Design review of a minibinder against a Cytophagales endonuclease domain-containing protein

The starting design was a 67-residue minibinder, modelled with a short acidic helix, a loop and a long second helix lying against the target, an endonuclease domain-containing protein from Cytophagales. All structures and binding outcomes here were computed, and none was measured.

Target sequence: MKELRRELRREQTEAEATLWSLLRDRQLDGVKFRRQHGFGRFIVDFYCPTSRLVIELDGSVHNSPEAKLADAERECALCDLGLSIMRFSNDEVMCSIDRVLEKIRENLT

Starting design: GDEEDDYPDSLEDLIDDITHAFQLAIYEFKNYVRRNPNGKDAREVFRRLMREARKEAIKKIIKFFAA

The two are predicted to dock like this:
């Protein structure tokens, strides 16, 4: 279990870096993204202020009742702030990056 | 994360950050009310949440104009 969790964390870090390398510096349609942005106690992977769009990279399934409850509370808080949330798996980023970018583009502005 | 990757670079971004701090405080107060419909401590909870949001807003303002 520790080995699987370490592997998943490493894969998530790689996917995050890959996507950031393509979002940073207004590379995608001239829009600004912020990385590891906080909404109070909630830290999101990427945030576009002009589109009020949050992007989350999720490489694992949450199986515990506590993890599922925490996810629901997080999603409710972000939606209450008027934010839209897109989620991509690590595999989507690493294996289908052009599709990921196109989907993000469709949700800007 | 890297602070360089998560900074407001315009007044609009700063306003957005400040707005969310207060919106989150209101969200947390709504949760308190749902859990405590008779709300005996509601005034104290509201004051604390607003004080915390104000502290965060002031920190962001100072950091923005000091950069």

In the binder's first helix, Asp5 paired with target Arg35 through a salt bridge and a backbone hydrogen bond, while Asp6 engaged target Arg34 and His37. Binder Asp9, Asp13 and Asp17 formed further salt bridges with target Arg26, Lys32 and Arg34. Along the second helix, binder His20, Gln23, Leu24 and Tyr27 covered a surface including target Phe39, Phe42, Cys76, Ala77 and Leu81, flanked by salt bridges from binder Glu28 and Lys30. This design served as the first lead, and all mutations were made in the binder.

1. Tyr7→Asp + Glu28→Gln had a strongly negative predicted binding outlook. Tyr7, in the loop, had made a backbone hydrogen bond to target Lys32, and Glu28 a salt bridge to target Arg41. The variant could not be placed reliably. Neutral glutamine cannot keep a salt bridge, but either mutation could have been responsible.

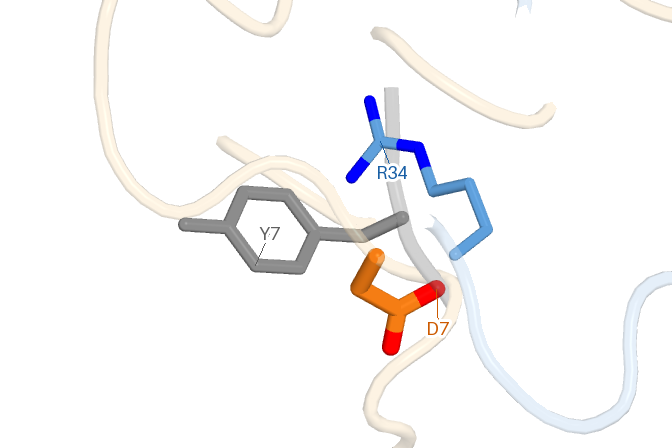
Tyr7→Asp near target Arg34, with the old side chain in gray, the new one in orange and target residues in blue. In every panel, a dashed line is a polar contact in that particular model; a bond that most other predictions lack is treated as absent in the text.

2. With Tyr7→Trp, the binder was predicted to bind about as before. Tryptophan kept the hydrogen bond to target Lys32, plausibly because a backbone contact need not depend on which ring is attached. The starting design remained the current lead.

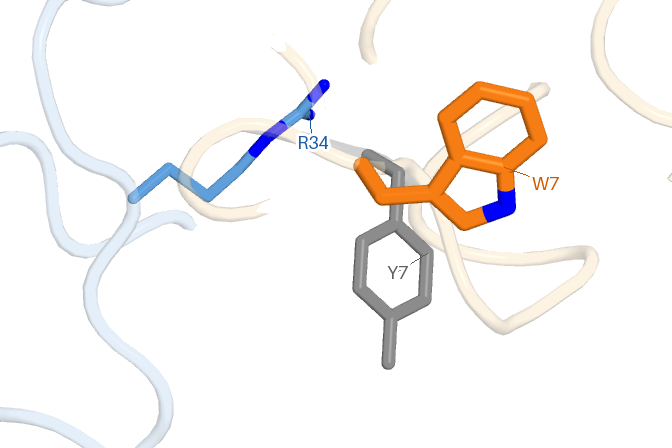
Tyr7→Trp beside target Arg34.

3. Asp9→His + Asp17→Ala probably left the binder holding the target far less tightly, according to the model. Asp9 had bridged target Arg26 and Lys32 from the loop, and Asp17 had paired with target Arg34 from the second helix. No dependable binding mode emerged, perhaps because two negative charges had been removed from opposite a basic surface.

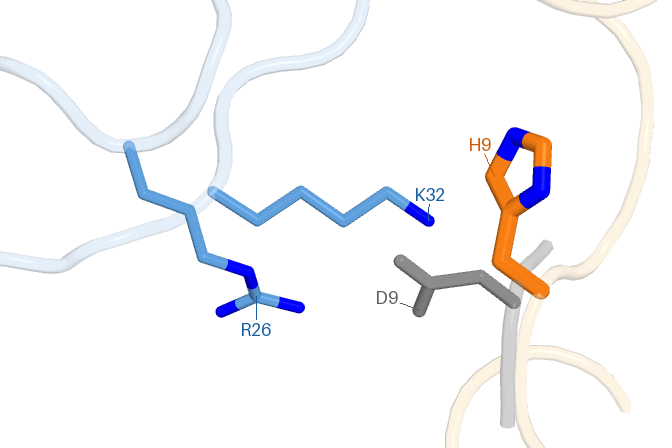
Asp9→His, overlaid on the lead's pose, with target Arg26 and Lys32.

4. Pro8→Trp + Glu28→Phe made for a much weaker predicted binder. Pro8 had only grazed target Lys32 and Arg34, but replacing it removed a constraint on the loop and added bulk. Phenylalanine could not reproduce the salt bridge to target Arg41. With the placement uncertain, these effects could not be separated.

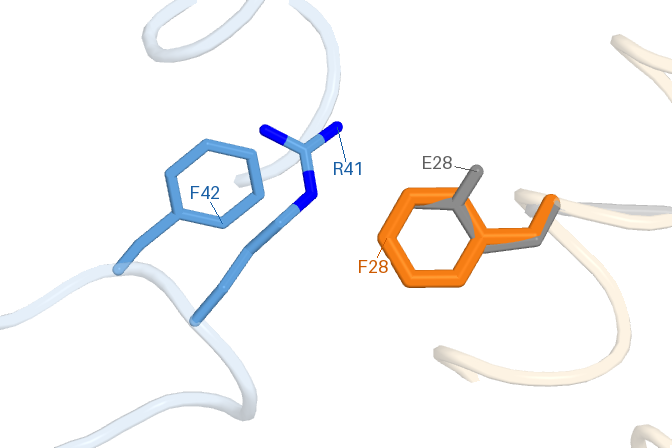
Glu28→Phe, superimposed on the lead's pose, near target Arg41 and Phe42.

5. For Asp9→Leu + Asp13→Asn, the computed outlook was sharply negative. Both aspartates had paired with target Lys32, and Asp9 also with target Arg26. The model found no convincing complex, consistent with this basic patch needing acidic partners.

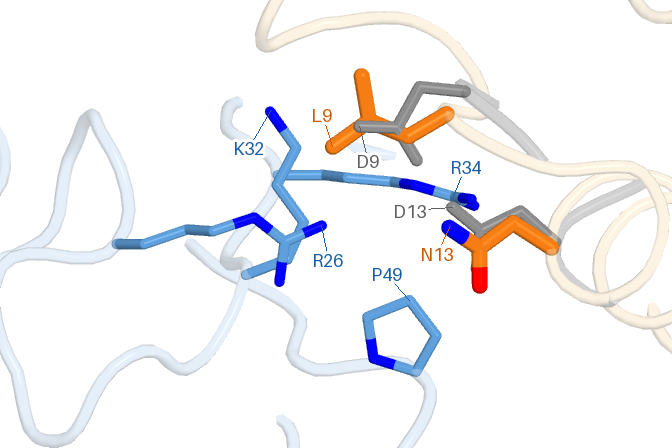
Asp9→Leu + Asp13→Asn with target Arg26, Lys32, Arg34 and Pro49.

6. Carrying Asp2→Tyr + Asp16→Phe, the binder was expected to bind far less readily. Asp2 had no stable target contact, while Asp16 had hydrogen-bonded to target Tyr47. The variant had no reliable position on the target. Two aromatic rings in place of acids may have suited this polar region poorly.

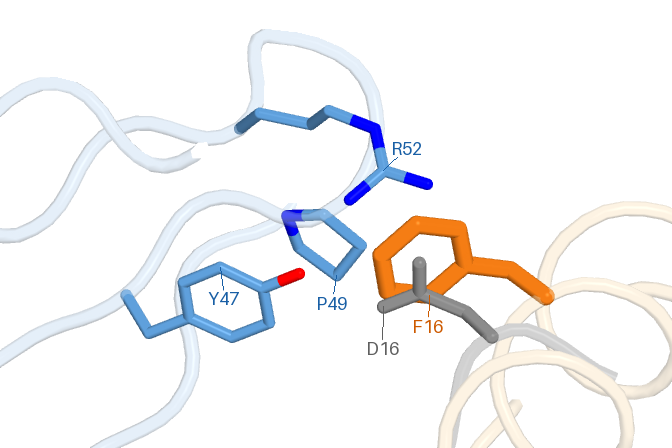
Asp16→Phe near target Tyr47, Pro49 and Arg52.

7. Gly1→Glu + Pro8→Lys was predicted to loosen binding greatly. Gly1 had only brushed target Gln36, and Pro8 target Lys32 and Arg34, so lost contacts hardly explained why no clear pose was found. Lysine may have been repelled by those basic residues, or the loop may have needed proline's rigidity.

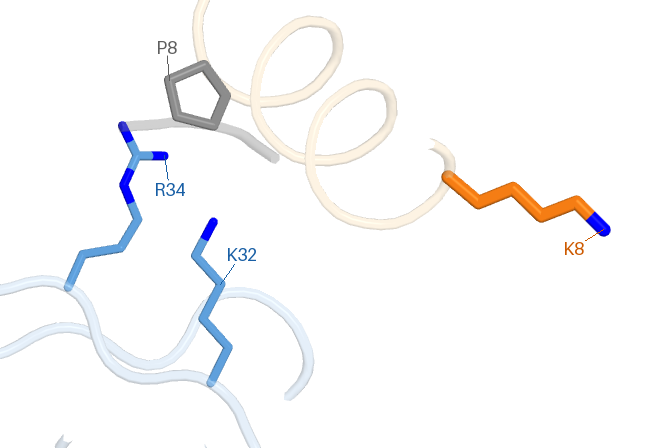
Pro8→Lys, laid over the lead's pose, with target Lys32 and Arg34.

8. Asp2→Glu + Tyr7→Ile gave a roughly equal predicted binder. Glu2 lightly touched target Arg35, and Ile7 skimmed target Lys32 and Arg34 without the backbone hydrogen bond. Binder Asp13 and Asp16 also lost their bonds to target Lys32 and Tyr47, suggesting that these contacts were dispensable. The lead was unchanged.

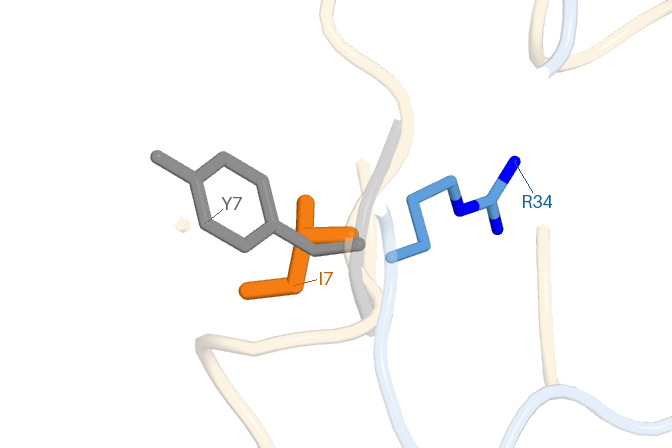
Tyr7→Ile next to target Arg34.

9. The modelled outlook for Gln23→Trp + Leu24→Ile was strongly negative. On the second helix, Gln23 had rested on target Leu81, and Leu24 on target Gly40 and Phe42. No trustworthy pose resulted. Tryptophan's bulk or isoleucine's branching close to the backbone could have disturbed the fit.

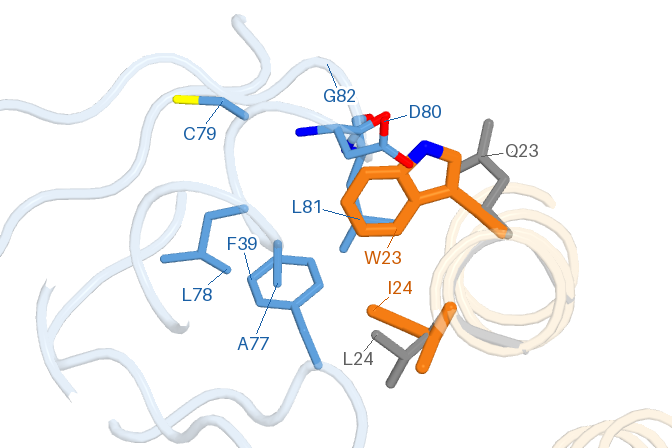
Gln23→Trp + Leu24→Ile, overlaid on the lead's pose, near target Phe39, Ala77, Asp80 and Leu81.

10. With Asp6→Glu, the binder was predicted to bind much less readily. Asp6 had formed a salt bridge with target Arg34 and both hydrogen-bonded to and lain against target His37. One extra methylene left the complex without a reliable pose. Since the charge was unchanged, this site apparently depended on aspartate's shorter reach.

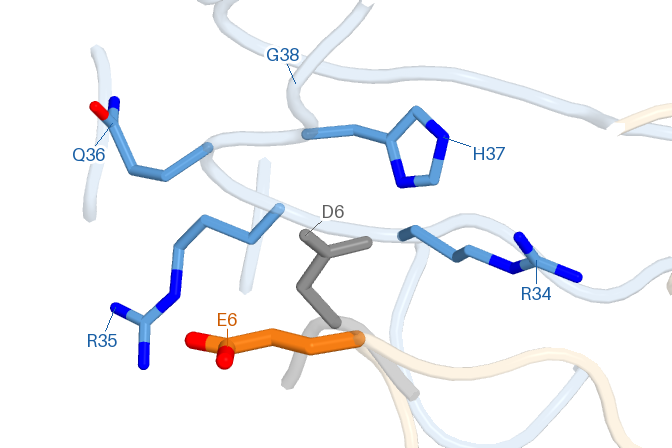
Asp6→Glu beside target Arg34, Arg35 and His37.

11. Tyr7→Ile + Tyr27→Phe probably left binding about as tight, by the model's estimate. Phe27 covered target Cys76, Ala77 and Asp80 as tyrosine had. Ile7 again lacked the backbone hydrogen bond, and the same Asp13 and Asp16 bonds disappeared as in variant 8, while binder Asp2 gained a salt bridge to target Arg35. The pair was not adopted.

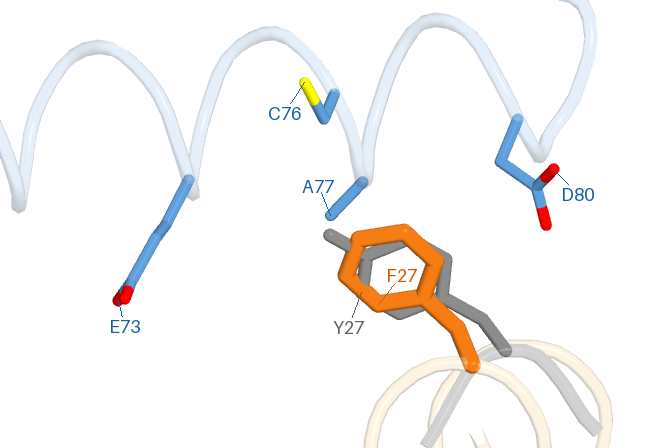
Tyr27→Phe with target Glu73, Cys76, Ala77 and Asp80.

12. Tyr27→Phe alone produced a stronger predicted binder and became the current lead. The ring kept its contacts with target Cys76, Ala77 and Asp80, and binder Asp16 lost its hydrogen bond to target Tyr47. The contacts did not explain the gain, though this partly nonpolar patch may have preferred a ring without a hydroxyl. By comparison, Ile7 appeared to have offset the benefit in variant 11.

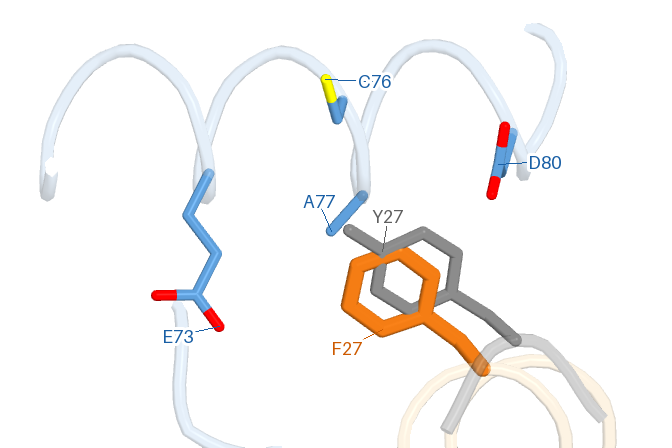
Tyr27→Phe against the target helix bearing Glu73, Cys76, Ala77 and Asp80.

13. Asp5→Glu + Asp17→Tyr had a very unfavorable computed outlook. Asp5 had nestled against target Trp20 and Arg35, bonding to the latter through both backbone and side chain, and Asp17 had paired with target Arg34. The variant could not be positioned with confidence. Lengthening one acid and removing the other may each have contributed.

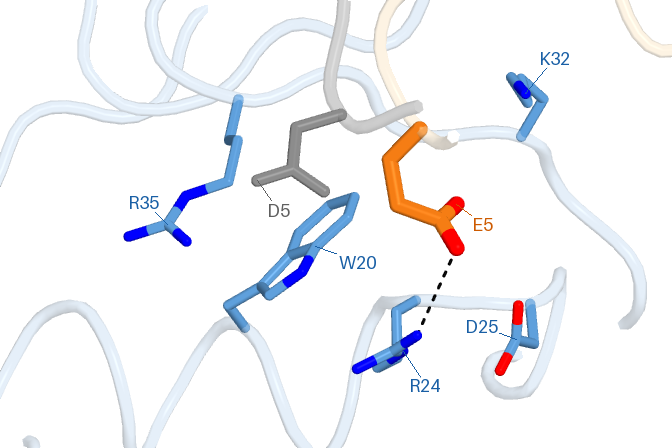
Asp5→Glu near target Trp20, Arg24, Lys32 and Arg35.

14. With Asp2→Ser + Asp6→Glu, the binder was expected to bind far less readily. Ser2 only grazed target Arg35. Glu6 made glancing contact with target Arg34 and Arg35, without the old salt bridge or the bond to target His37, and neighboring Asp5 lost its hold on target Arg35. New salt bridges from binder Asp13 to target Arg34 and binder Asp16 to target Arg52 did not compensate. Together with variant 10, this suggested that glutamate at position 6 dislodged the first helix.

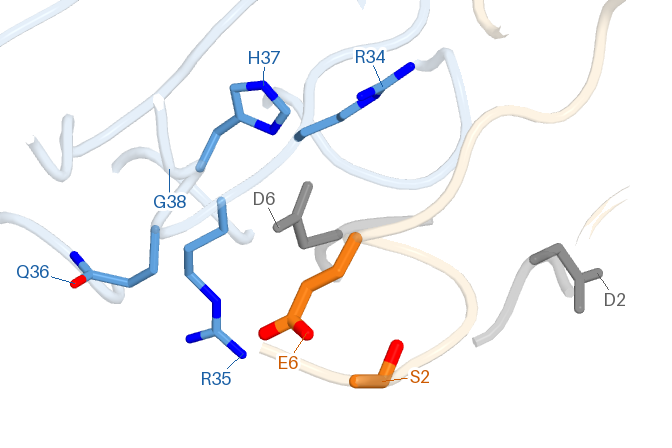
Asp2→Ser + Asp6→Glu along the target strand from Arg34 to Gly38.

15. Leu24→Phe + Phe27→Gln was predicted to make binding much less tight. In the current lead, Leu24 had contacted target Phe39, Phe42 and Leu81; Phe24 instead spread across target Phe39, Gly40, Arg41 and Phe42. Gln27 kept target Asp80 but no longer covered Cys76 and Ala77, a plausible cost of replacing a ring with a polar amide. Binder Asp16 regained its bond to target Tyr47.

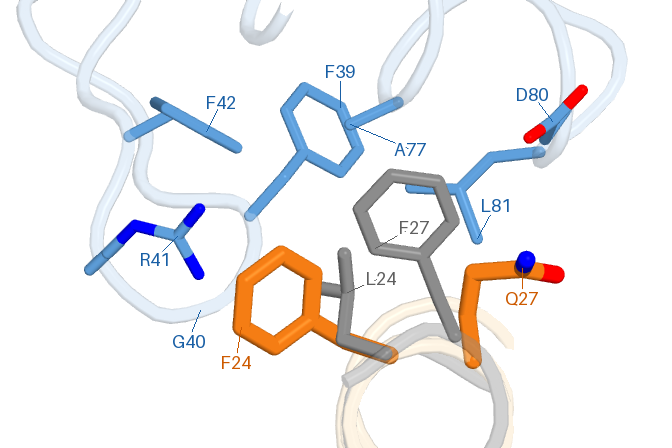
Leu24→Phe + Phe27→Gln with target Phe39, Arg41, Phe42, Ala77 and Asp80.

16. Asp9→Ser + His20→Tyr yielded a weaker predicted binder. Tyr20 preserved the contacts histidine had made in the current lead, resting on target Phe39 and Leu81 and hydrogen-bonding to target Arg52. Ser9 gave up the salt bridges to target Arg26 and Lys32. That loss seemed the likelier cause, despite a new bridge from binder Asp16 to target Arg52.

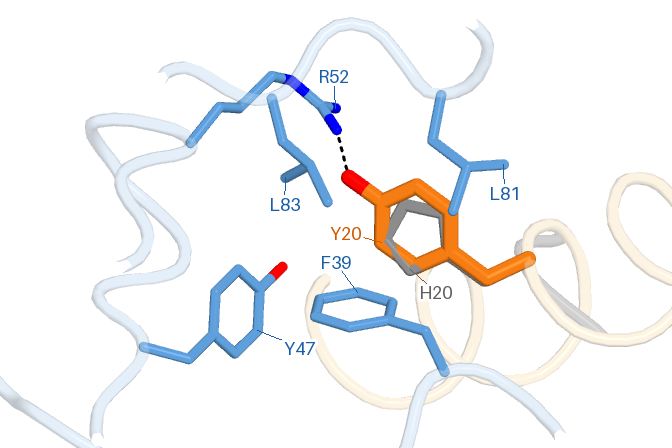
His20→Tyr among target Phe39, Tyr47, Arg52 and Leu81.

17. The predicted outlook for Asp16→Gln + Leu24→Phe was positive, and the variant became the current lead. Asp16 had only skimmed target Arg52, whereas the longer Gln16 lay against target Pro49 and Arg52 and hydrogen-bonded to target Tyr47 and the Pro49 backbone. Phe24 again spanned target Phe39 through Phe42. Neither mutation was isolated, but the result pointed to Gln27 as the probable liability in variant 15.

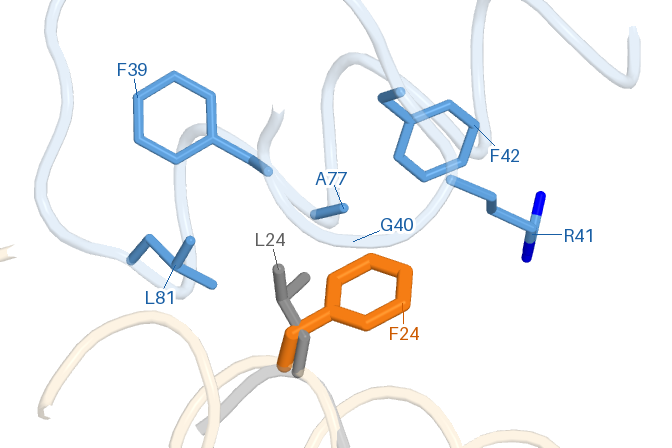
Leu24→Phe against target Phe39, Gly40, Arg41 and Phe42.

18. With Tyr7→Met + His20→Asp, the binder was predicted to bind more readily, and both mutations were kept. Met7 retained the backbone hydrogen bond to target Lys32. Asp20 stayed against target Phe39, left Leu81 and formed a salt bridge with target Arg52. Binder Asp6 gained a backbone hydrogen bond to target Arg34, while Gln16 lost its contacts with target Tyr47 and Pro49. The new charge pair was a plausible source of the gain, though Met7 could have shared in it.

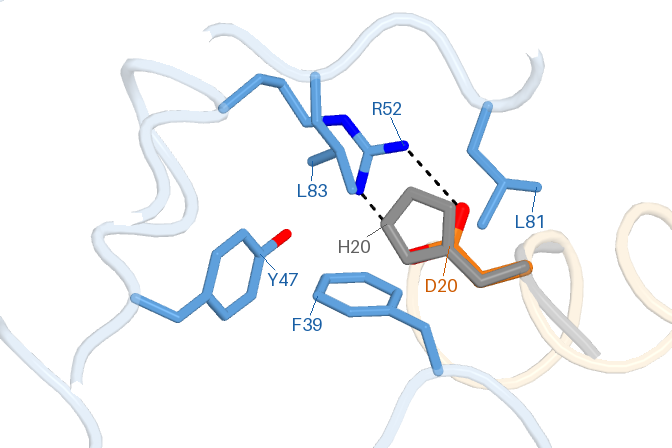
His20→Asp near target Phe39, Tyr47, Arg52 and Leu81.

Variant 18 was the best design overall, carrying Tyr7→Met + Asp16→Gln + His20→Asp + Leu24→Phe + Tyr27→Phe. Its interface was modelled with confidence, and its predicted binding was far better than that of the start.

Final design: GDEEDDMPDSLEDLIQDITDAFQFAIFEFKNYVRRNPNGKDAREVFRRLMREARKEAIKKIIKFFAA

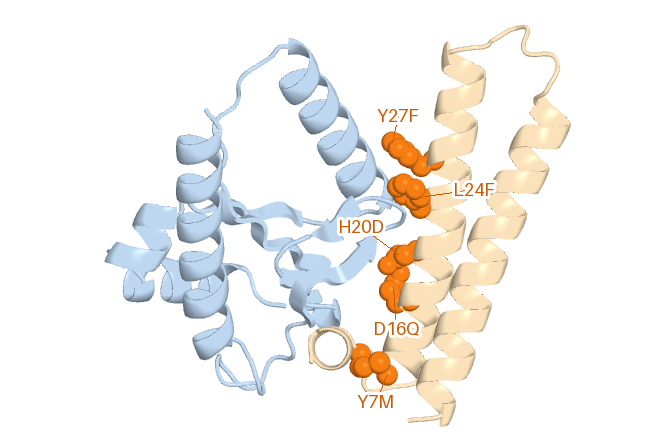
The final complex, with the target in pale blue, the binder in pale orange and the side chains that differ from the start as orange spheres.

The predictions favored a binder that met this target's basic residues with precisely placed acids: Asp5 at target Arg35, Asp6 at target Arg34 and His37, Asp9 at target Arg26 and Lys32, Asp17 at target Arg34, and Asp20 at target Arg52. Further along the binder, they favored phenylalanine at position 24 over target Phe39 through Phe42 and at position 27 over target Cys76 and Ala77. Salt bridges from binder Glu28, Lys30 and Arg35 to target Arg41, Asp80 and Glu73, respectively, bordered those rings. Binder position 7 tolerated several large hydrophobic side chains, and position 16 accommodated glutamine. The clearest change to avoid was lengthening Asp6 to glutamate. The predictions also disfavored replacing Pro8, removing the acid at position 9, 17 or 28, and putting glutamine at position 27, although those changes were only tested alongside another mutation.